Design review of a minibinder for a Lactococcus DUF658 family protein

The binder covered a mostly helical face of the target, a DUF658 family protein from Lactococcus. This surface was rich in lysine and arginine, with a methionine near its middle. All structures and binding outcomes described here were computed predictions, not experimental measurements.

Target sequence: MVVKVFDAYIEGEKKTTGTIDEIADYFDISRQSISLWIKNGKDPKKANPKYKHAILNKEKTKELMEQKKKRRAQTSSFCL

Starting binder, 91 residues: MSKKEEKRLIRRFLKLLKKFKKSNPRAFRLIREDARDFKRGKISLAEAGDDVEVYDDLEEDDPDAVALAKILKKLMSSERALVSLFRMIAA

In silico complex, binder last:
Amino acid sequence: MVVKVFDAYIEGEKKTTGTIDEIADYFDISRQSISLWIKNGKDPKKANPKYKHAILNKEKTKELMEQKKKRRAQTSSFCL
Amino acid sequence: MSKKEEKRLIRRFLKLLKKFKKSNPRAFRLIREDARDFKRGKISLAEAGDDVEVYDDLEEDDPDAVALAKILKKLMSSERALVSLFRMIAA
Repeated sequence: MVVKVFDAYIEGEKKTTGTIDEIADYFDISRQSISLWIKNGKDPKKANPKYKHAILNKEKTKELMEQKKKRRAQTSSFCL
Repeated sequence: MSKKEEKRLIRRFLKLLKKFKKSNPRAFRLIREDARDFKRGKISLAEAGDDVEVYDDLEEDDPDAVALAKILKKLMSSERALVSLFRMIAA
């Protein structure tokens, strides 16, 4: 399960925060388009107002990963 | 990918992981925990790989994490290579 959270920017403004699926749904665009925005965010020449881009939100990604790991521990396969 | 190239990438990953353990012991423990969870059958190979990719991305300011992520991406195309890697990390 994918837990990466991104901040999506258009014209230098943060428009939304979410997973790839959430951002794609927010803008009604393909997952491939968001993958390009992420690539732009990793390129110093394209992580600017001229390009639509997405930046990893480390804090929220850490929170979701911690929740995922906590649920994994609680749902250990032998606690049915 | 050839078995020879797979072994080369695995050795390189493990060498970088030893270096990464020194610079980011918390991220290292998370990677090893997932490798052990995979070995014990608690998570799938794909989930272990996805988790480690997240750990590397979270530490992207560390050039060792960037190098680990690049090697992992190549190894993700080979199930046998990835199994071998995680068994060795779990040891």

The binder's third helix lay across target Lys4, Lys58, Thr61, Lys62, Met65, Lys68, Lys69 and Arg72, with further contacts from its second helix and nearby loops. Residues below belong to the binder unless marked as the target's. Each design was made from, and compared with, the best design so far.

Design 1. The substitutions were Lys42→Leu, Glu53→Asp and Tyr55→Trp. Lys42 had no steady contact, Glu53 grazed target Lys4, and Tyr55 packed against target Met65 and hydrogen-bonded to target Lys69. The design ranked far worse, with no reliable pose. Tryptophan is bulkier and lacks tyrosine's hydroxyl, making it a plausible but unproven cause.

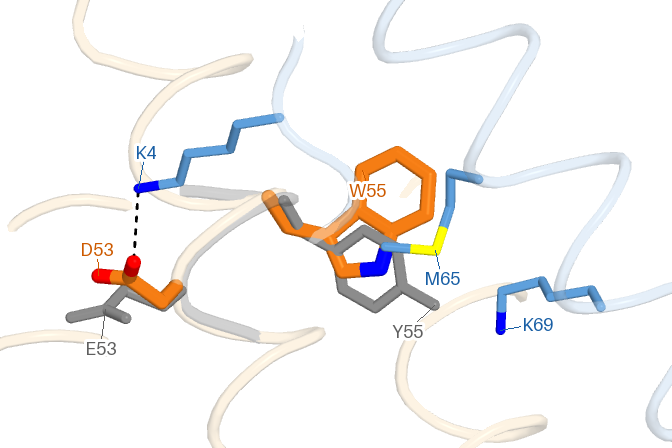
Tyr55→Trp and Glu53→Asp near target Lys4, Met65 and Lys69, with old side chains gray, new ones orange and target residues blue. Dashes in these pictures mark polar contacts in a single prediction; the text goes by what most predictions agree on, which may be fewer bonds.

Design 2. Asp34→Val and Glu47→Gln replaced acids that paired with target Lys69 and Lys68, respectively, and both with target Arg72. Leu58→Pro replaced a side chain resting on target Lys58, Thr61 and Lys62. The predicted loss was large, and the binder's placement became uncertain. Proline may have distorted the third helix, and the lost charge may also have mattered.

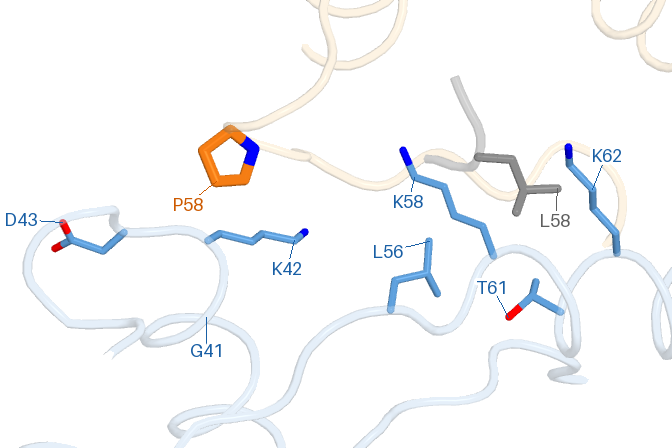
Leu58→Pro, laid onto the earlier pose, near target Lys58, Thr61 and Lys62.

Design 3. Val54→Ala and Tyr55→Trp changed neighbors that both packed against target Met65, with Val54 also meeting target Lys4. The pair was predicted to be very harmful. No dependable complex emerged, perhaps because shrinking one side chain and enlarging the other spoiled the fit around the methionine.

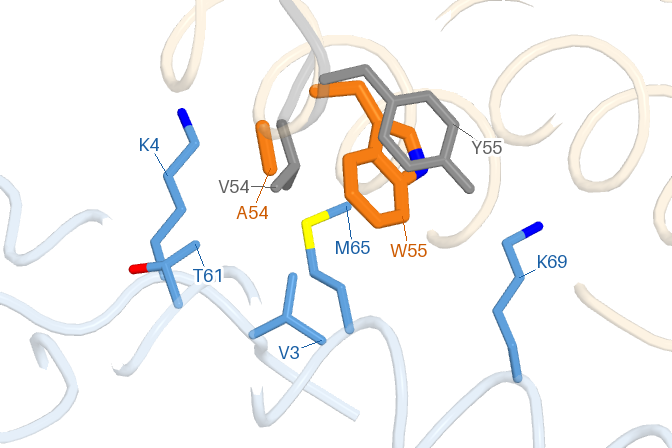
Val54→Ala and Tyr55→Trp near target Lys4, Met65 and Lys69.

Design 4. This design combined Glu33→Asn, Leu58→Val and Asp61→Glu. Glu33 had formed a salt bridge with target Lys69 and Asp61 with target Lys58, against which Leu58 also packed. It was far inferior by the score and had no trustworthy pose. Asparagine's lack of charge or valine's shorter reach could have been responsible.

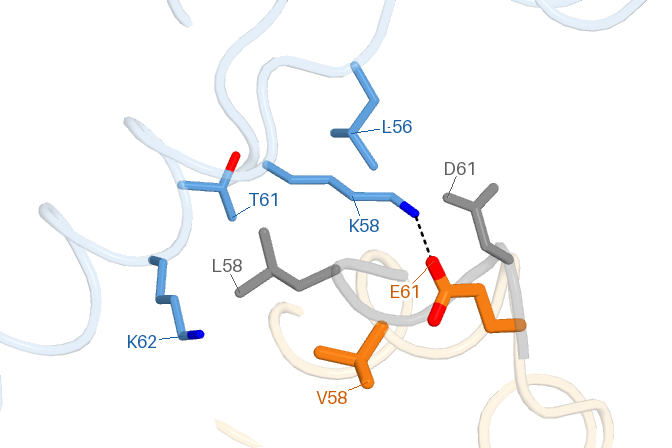
Leu58→Val and Asp61→Glu near target Lys58, Thr61 and Lys62.

Design 5. Glu47→Leu and Asp51→Asn neutralized acids that each bridged to target Lys68 and Arg72; Asp51 also lay against target Met65. A large predicted loss followed, leaving the pose unresolved. Since asparagine nearly matches aspartate in shape, the likely problem was lost negative charge at one or both positions.

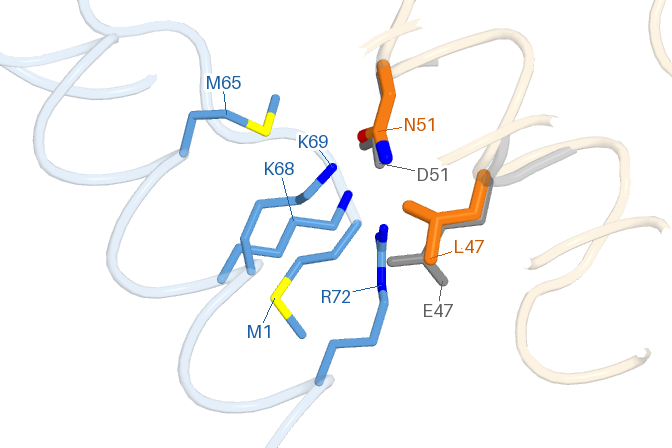
Asp51→Asn and Glu47→Leu, laid onto the earlier pose, near target Met65, Lys68 and Arg72.

Design 6. Asp57→Val, Leu58→Ala and Glu60→Ala altered the end of the third helix and the next loop. Asp57 had paired with target Lys4, while Leu58 and Glu60 leaned on target Lys58. The design ranked much worse and could not be placed with confidence. Losing a salt bridge and nonpolar bulk together probably left this end poorly anchored.

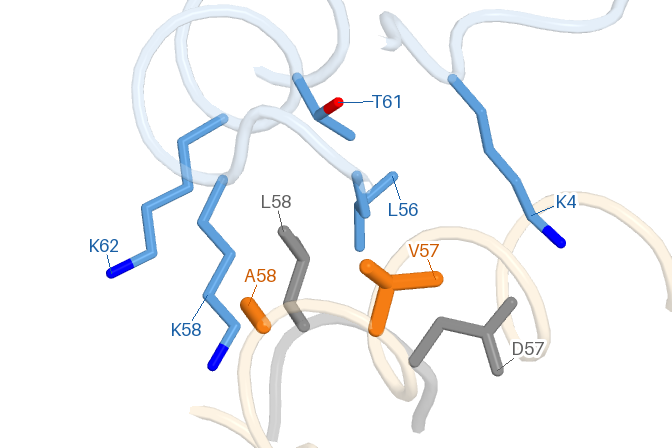
Leu58→Ala and Asp57→Val, laid onto the earlier pose, near target Lys4, Lys58 and Thr61.

Design 7. The substitutions were Asp34→Ser, Gly49→Ala and Glu53→Asp. Asp34 had bridged to target Lys69 and Arg72, Gly49 had no steady contact, and Glu53 only brushed target Lys4. The predicted gain was large, and this became the best design so far. Asp53 formed a salt bridge with target Lys4, Ser34 barely reached its former partners, and Glu47 lost its bridge to target Arg72. Ala49 made no steady contact but may have stabilized the third helix, since alanine favors helices more than glycine does. The contacts alone did not explain so large a gain.

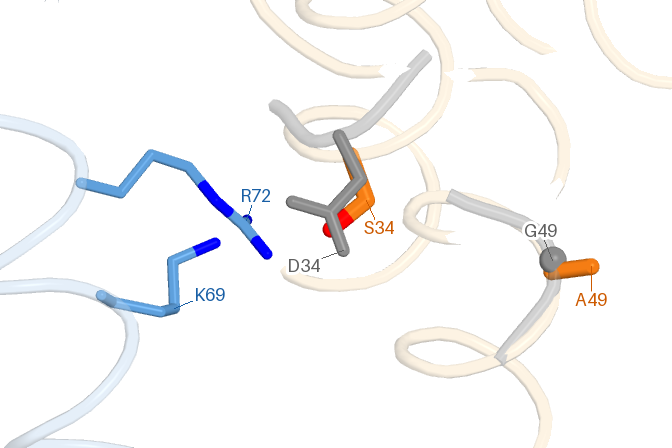
Asp34→Ser and Gly49→Ala, with target Lys69 and Arg72.

Design 8. Ser34→Tyr, Tyr55→Trp and Leu58→Val came together. Ser34 had sat just within reach of target Lys69 and Arg72, Tyr55 against target Met65 and Lys69, and Leu58 against target Lys58, Thr61 and Lys62. By the score, the result was far inferior, with no credible pose. Trp55 and Val58 had each appeared in earlier predicted losses, which cast suspicion on both without isolating either.

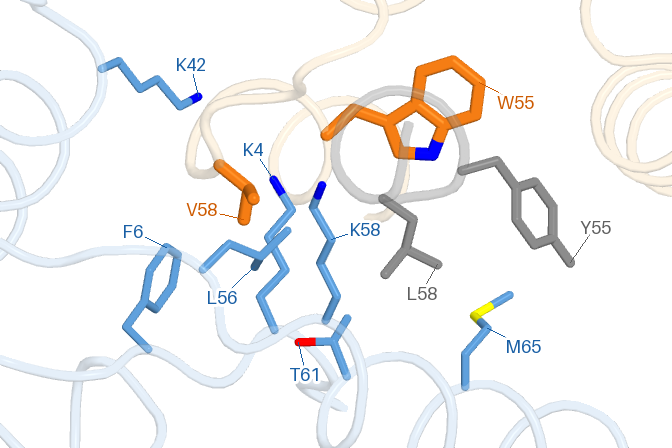
Leu58→Val and Tyr55→Trp, laid onto the earlier pose, near target Lys58, Thr61 and Met65.

Design 9. Glu59→Asn and Glu60→Asn changed the exit of the third helix, where Glu59 had no steady contact and Glu60 packed against target Lys58. The pair was predicted to be helpful and was carried forward in the new best design so far. Asn59 grazed target Lys58, while Asn60 and the backbone of Leu58 both hydrogen-bonded to it. The shorter, neutral side chains may have let this turn settle against the lysine.

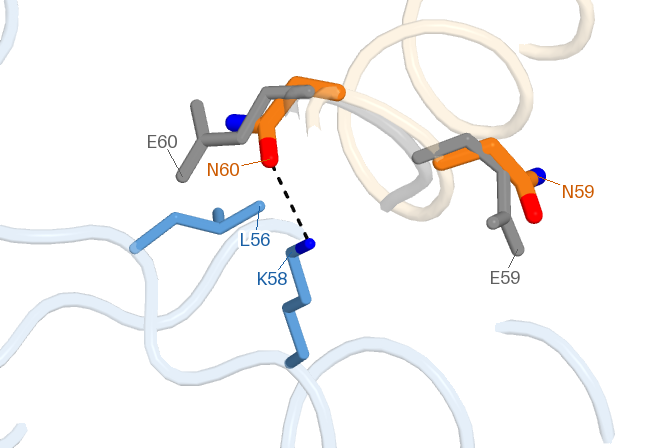
Glu60→Asn and Glu59→Asn near target Leu56 and Lys58.

Design 10. Lys4→Arg changed a first-helix residue with no steady contact, and Lys42→Leu a loop residue that now skimmed target Arg72 and Ser76. They were predicted to be harmless but offered no clear gain and were not kept. Arg4 stayed clear, and Leu42 only brushed target Ser76. This made Leu42 an unlikely cause of the loss in design 1.

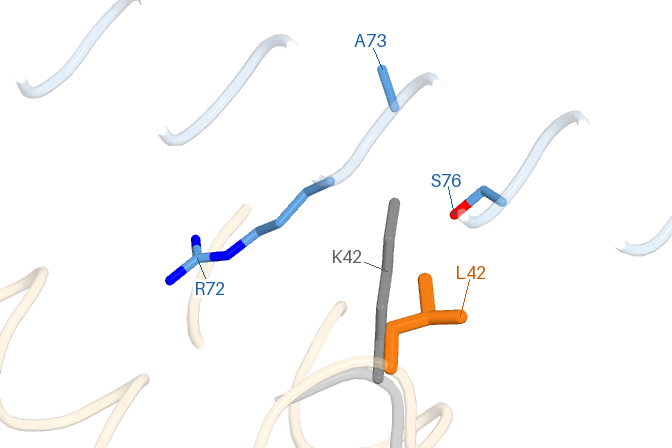
Lys42→Leu near target Arg72, Ala73 and Ser76.

Design 11. Lys42→Arg accompanied Val54→Ser. Lys42 had lightly touched target Arg72 and Ser76, whereas Val54 was nestled among target Val3, Lys4 and Met65. The design ranked far worse and had no reliable pose. The likelier cause was a small polar serine in a nonpolar contact.

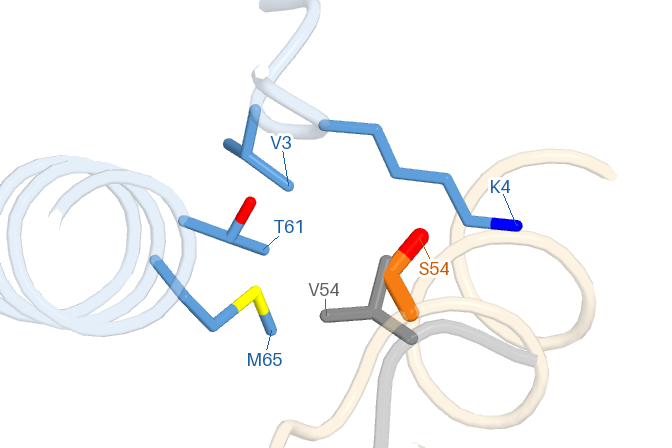
Val54→Ser, laid onto the earlier pose, near target Val3, Lys4 and Met65.

Design 12. Of the residues changed by Lys19→Arg, Leu30→Asp and Lys74→Arg, only Leu30 had reached the target, grazing its Lys69. The ranking was essentially unchanged, and the substitutions were not kept. The arginines made no steady contact, and Asp30 still only grazed the lysine, apparently too marginally to form a salt bridge.

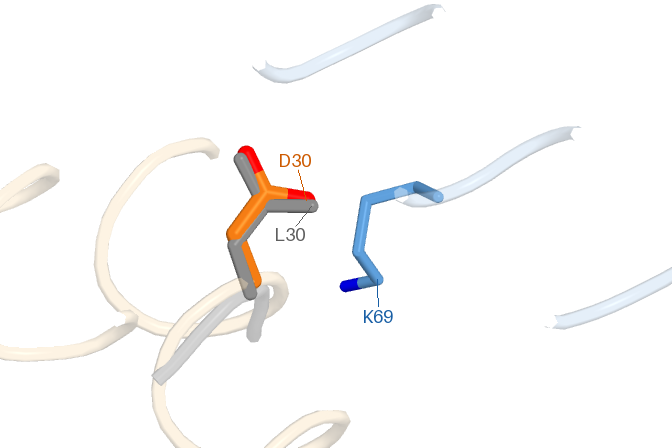
Leu30→Asp near target Lys69.

Design 13. Val54→Ser was paired with Asp64→Val. Val54 had packed against target Val3, Lys4 and Met65, while Asp64, in the fourth helix, had no steady contact. The predicted loss was large, with no dependable pose. Ser54 was the substitution shared with design 11, strengthening the inference that this site needed valine's nonpolar bulk.

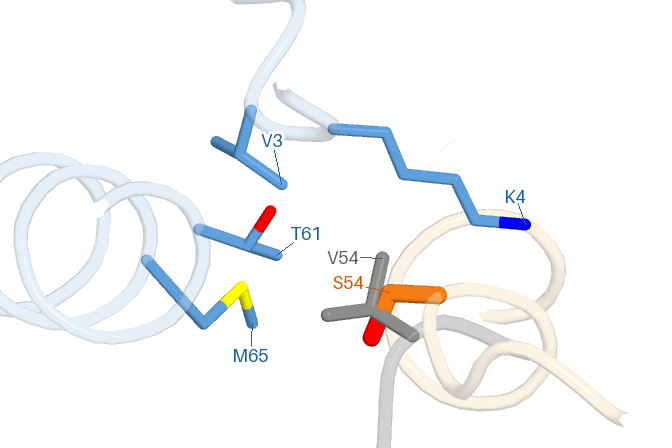
Val54→Ser, laid onto the earlier pose, with target Val3, Lys4, Thr61 and Met65.

Design 14. Ala27→Ser and Ser84→Thr changed residues without steady contacts, and Lys42→Leu one at the edge of target Arg72 and Ser76. The design ranked about level and was set aside. Of the new residues only Leu42 touched the target, faintly at its Ser76, so the main interface was probably undisturbed.

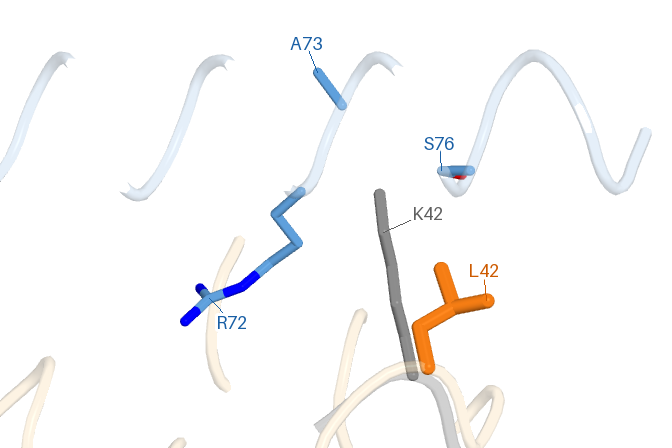
Lys42→Leu beside target Arg72, Ala73 and Ser76.

Design 15. Asp53→Glu and Asn60→Glu restored starting residues in place of a salt-bridge partner of target Lys4 and a hydrogen-bond partner of target Lys58. The design was inferior by the score. Glu53 kept the salt bridge, but Glu60 merely packed against target Lys58, and the backbone hydrogen bond from Leu58 disappeared. Position 60 was therefore the likelier cause.

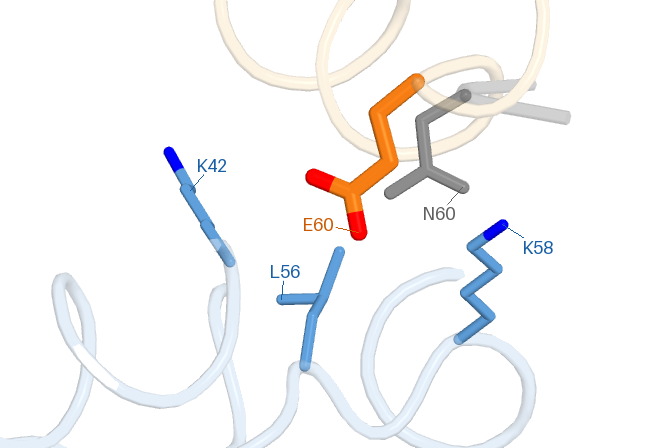
Asn60→Glu near target Leu56 and Lys58.

Design 16. Glu33→Lys, Asp51→Glu and Asp53→Ser changed acids that had paired, respectively, with target Lys69, with target Lys68 and Arg72, and with target Lys4. Together they were predicted to be very harmful, and the pose became uncertain. Lys33 may have repelled target Lys69, Ser53 could not form a salt bridge, and Glu51 may have been too long.

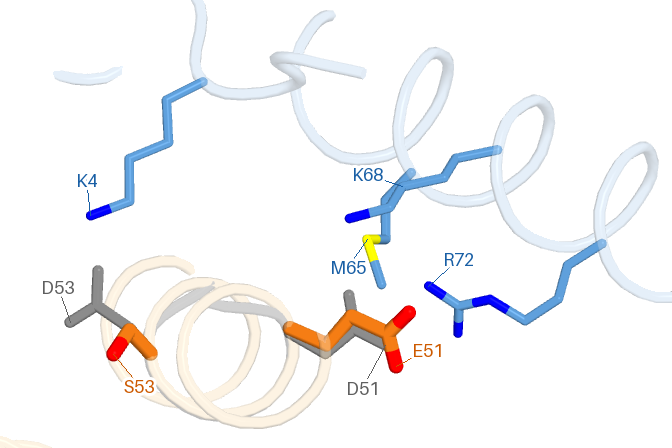
Asp51→Glu and Asp53→Ser, laid onto the earlier pose, near target Lys4, Lys68 and Arg72.

Design 17. Ser34→Ala, Lys42→Glu and Ile43→His all lay near target Arg72, which Ile43 had packed against and the others barely reached. The design ranked much worse, without a trustworthy pose. Polar histidine may have matched the arginine's aliphatic stem less well than isoleucine did, though it was not tested alone.

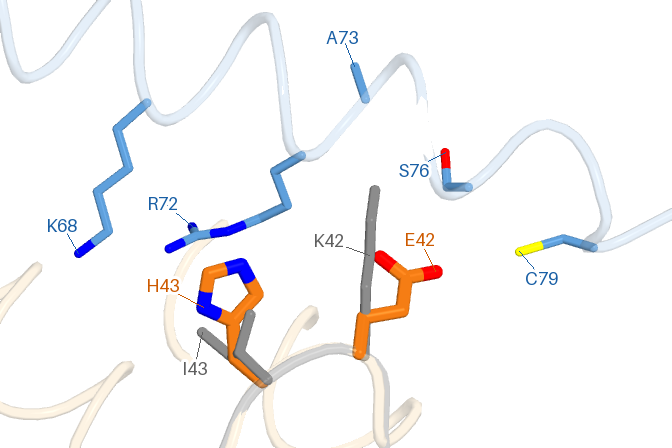
Ile43→His and Lys42→Glu, laid onto the earlier pose, near target Arg72 and Ser76.

Design 18. Leu30→Arg and Ser34→Phe enlarged second-helix residues that had brushed target Lys69 and Arg72, respectively. The result was a large predicted loss with no convincing placement. Arginine may have been repelled by this basic surface, or phenylalanine may have crowded it, as tyrosine might have in design 8.

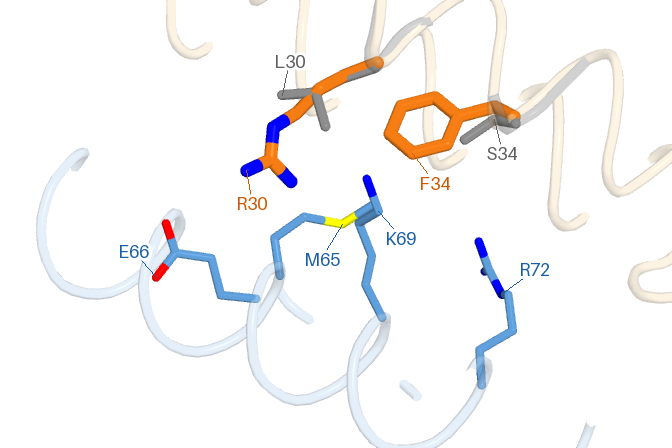
Ser34→Phe and Leu30→Arg, laid onto the earlier pose, near target Lys69 and Arg72.

The best design overall was design 9, which carried Asp34→Ser, Gly49→Ala, Glu53→Asp, Glu59→Asn and Glu60→Asn. It ranked far better than the start, and its interface was predicted with confidence.

Final binder: MSKKEEKRLIRRFLKLLKKFKKSNPRAFRLIRESARDFKRGKISLAEAADDVDVYDDLNNDDPDAVALAKILKKLMSSERALVSLFRMIAA

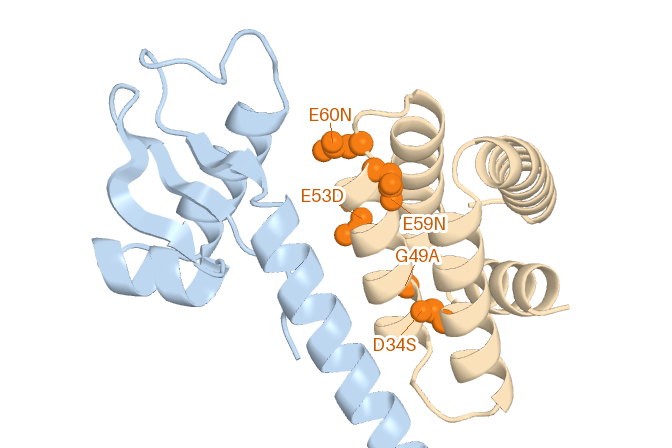
The whole final complex, with the target pale blue, the binder pale orange and side chains that differ from the start as orange spheres.

The predictions favored a binder with close-fitting hydrophobic residues flanked by acids. Val54 and Tyr55 covered target Met65, with the tyrosine also hydrogen-bonding to target Lys69. Leu58 packed against target Lys58, Thr61 and Lys62, and Ile43 against target Arg72. Around them, Glu33 paired with target Lys69, Asp37 with target Arg72, Asp51 with target Lys68 and Arg72, and Asp53 and Asp57 with target Lys4. Acids were not favored everywhere: the best design had a small serine at 34 and a hydrogen-bonding asparagine at 60, along with helix-forming alanine at 49.

The predictions argued against smaller side chains at 54 and 58, tryptophan at 55, aromatics at 34, histidine at 43, lost charge at 51 and positive charge facing target Lys69. Because every design combined substitutions, these cautions remained inferences, best supported for serine at 54.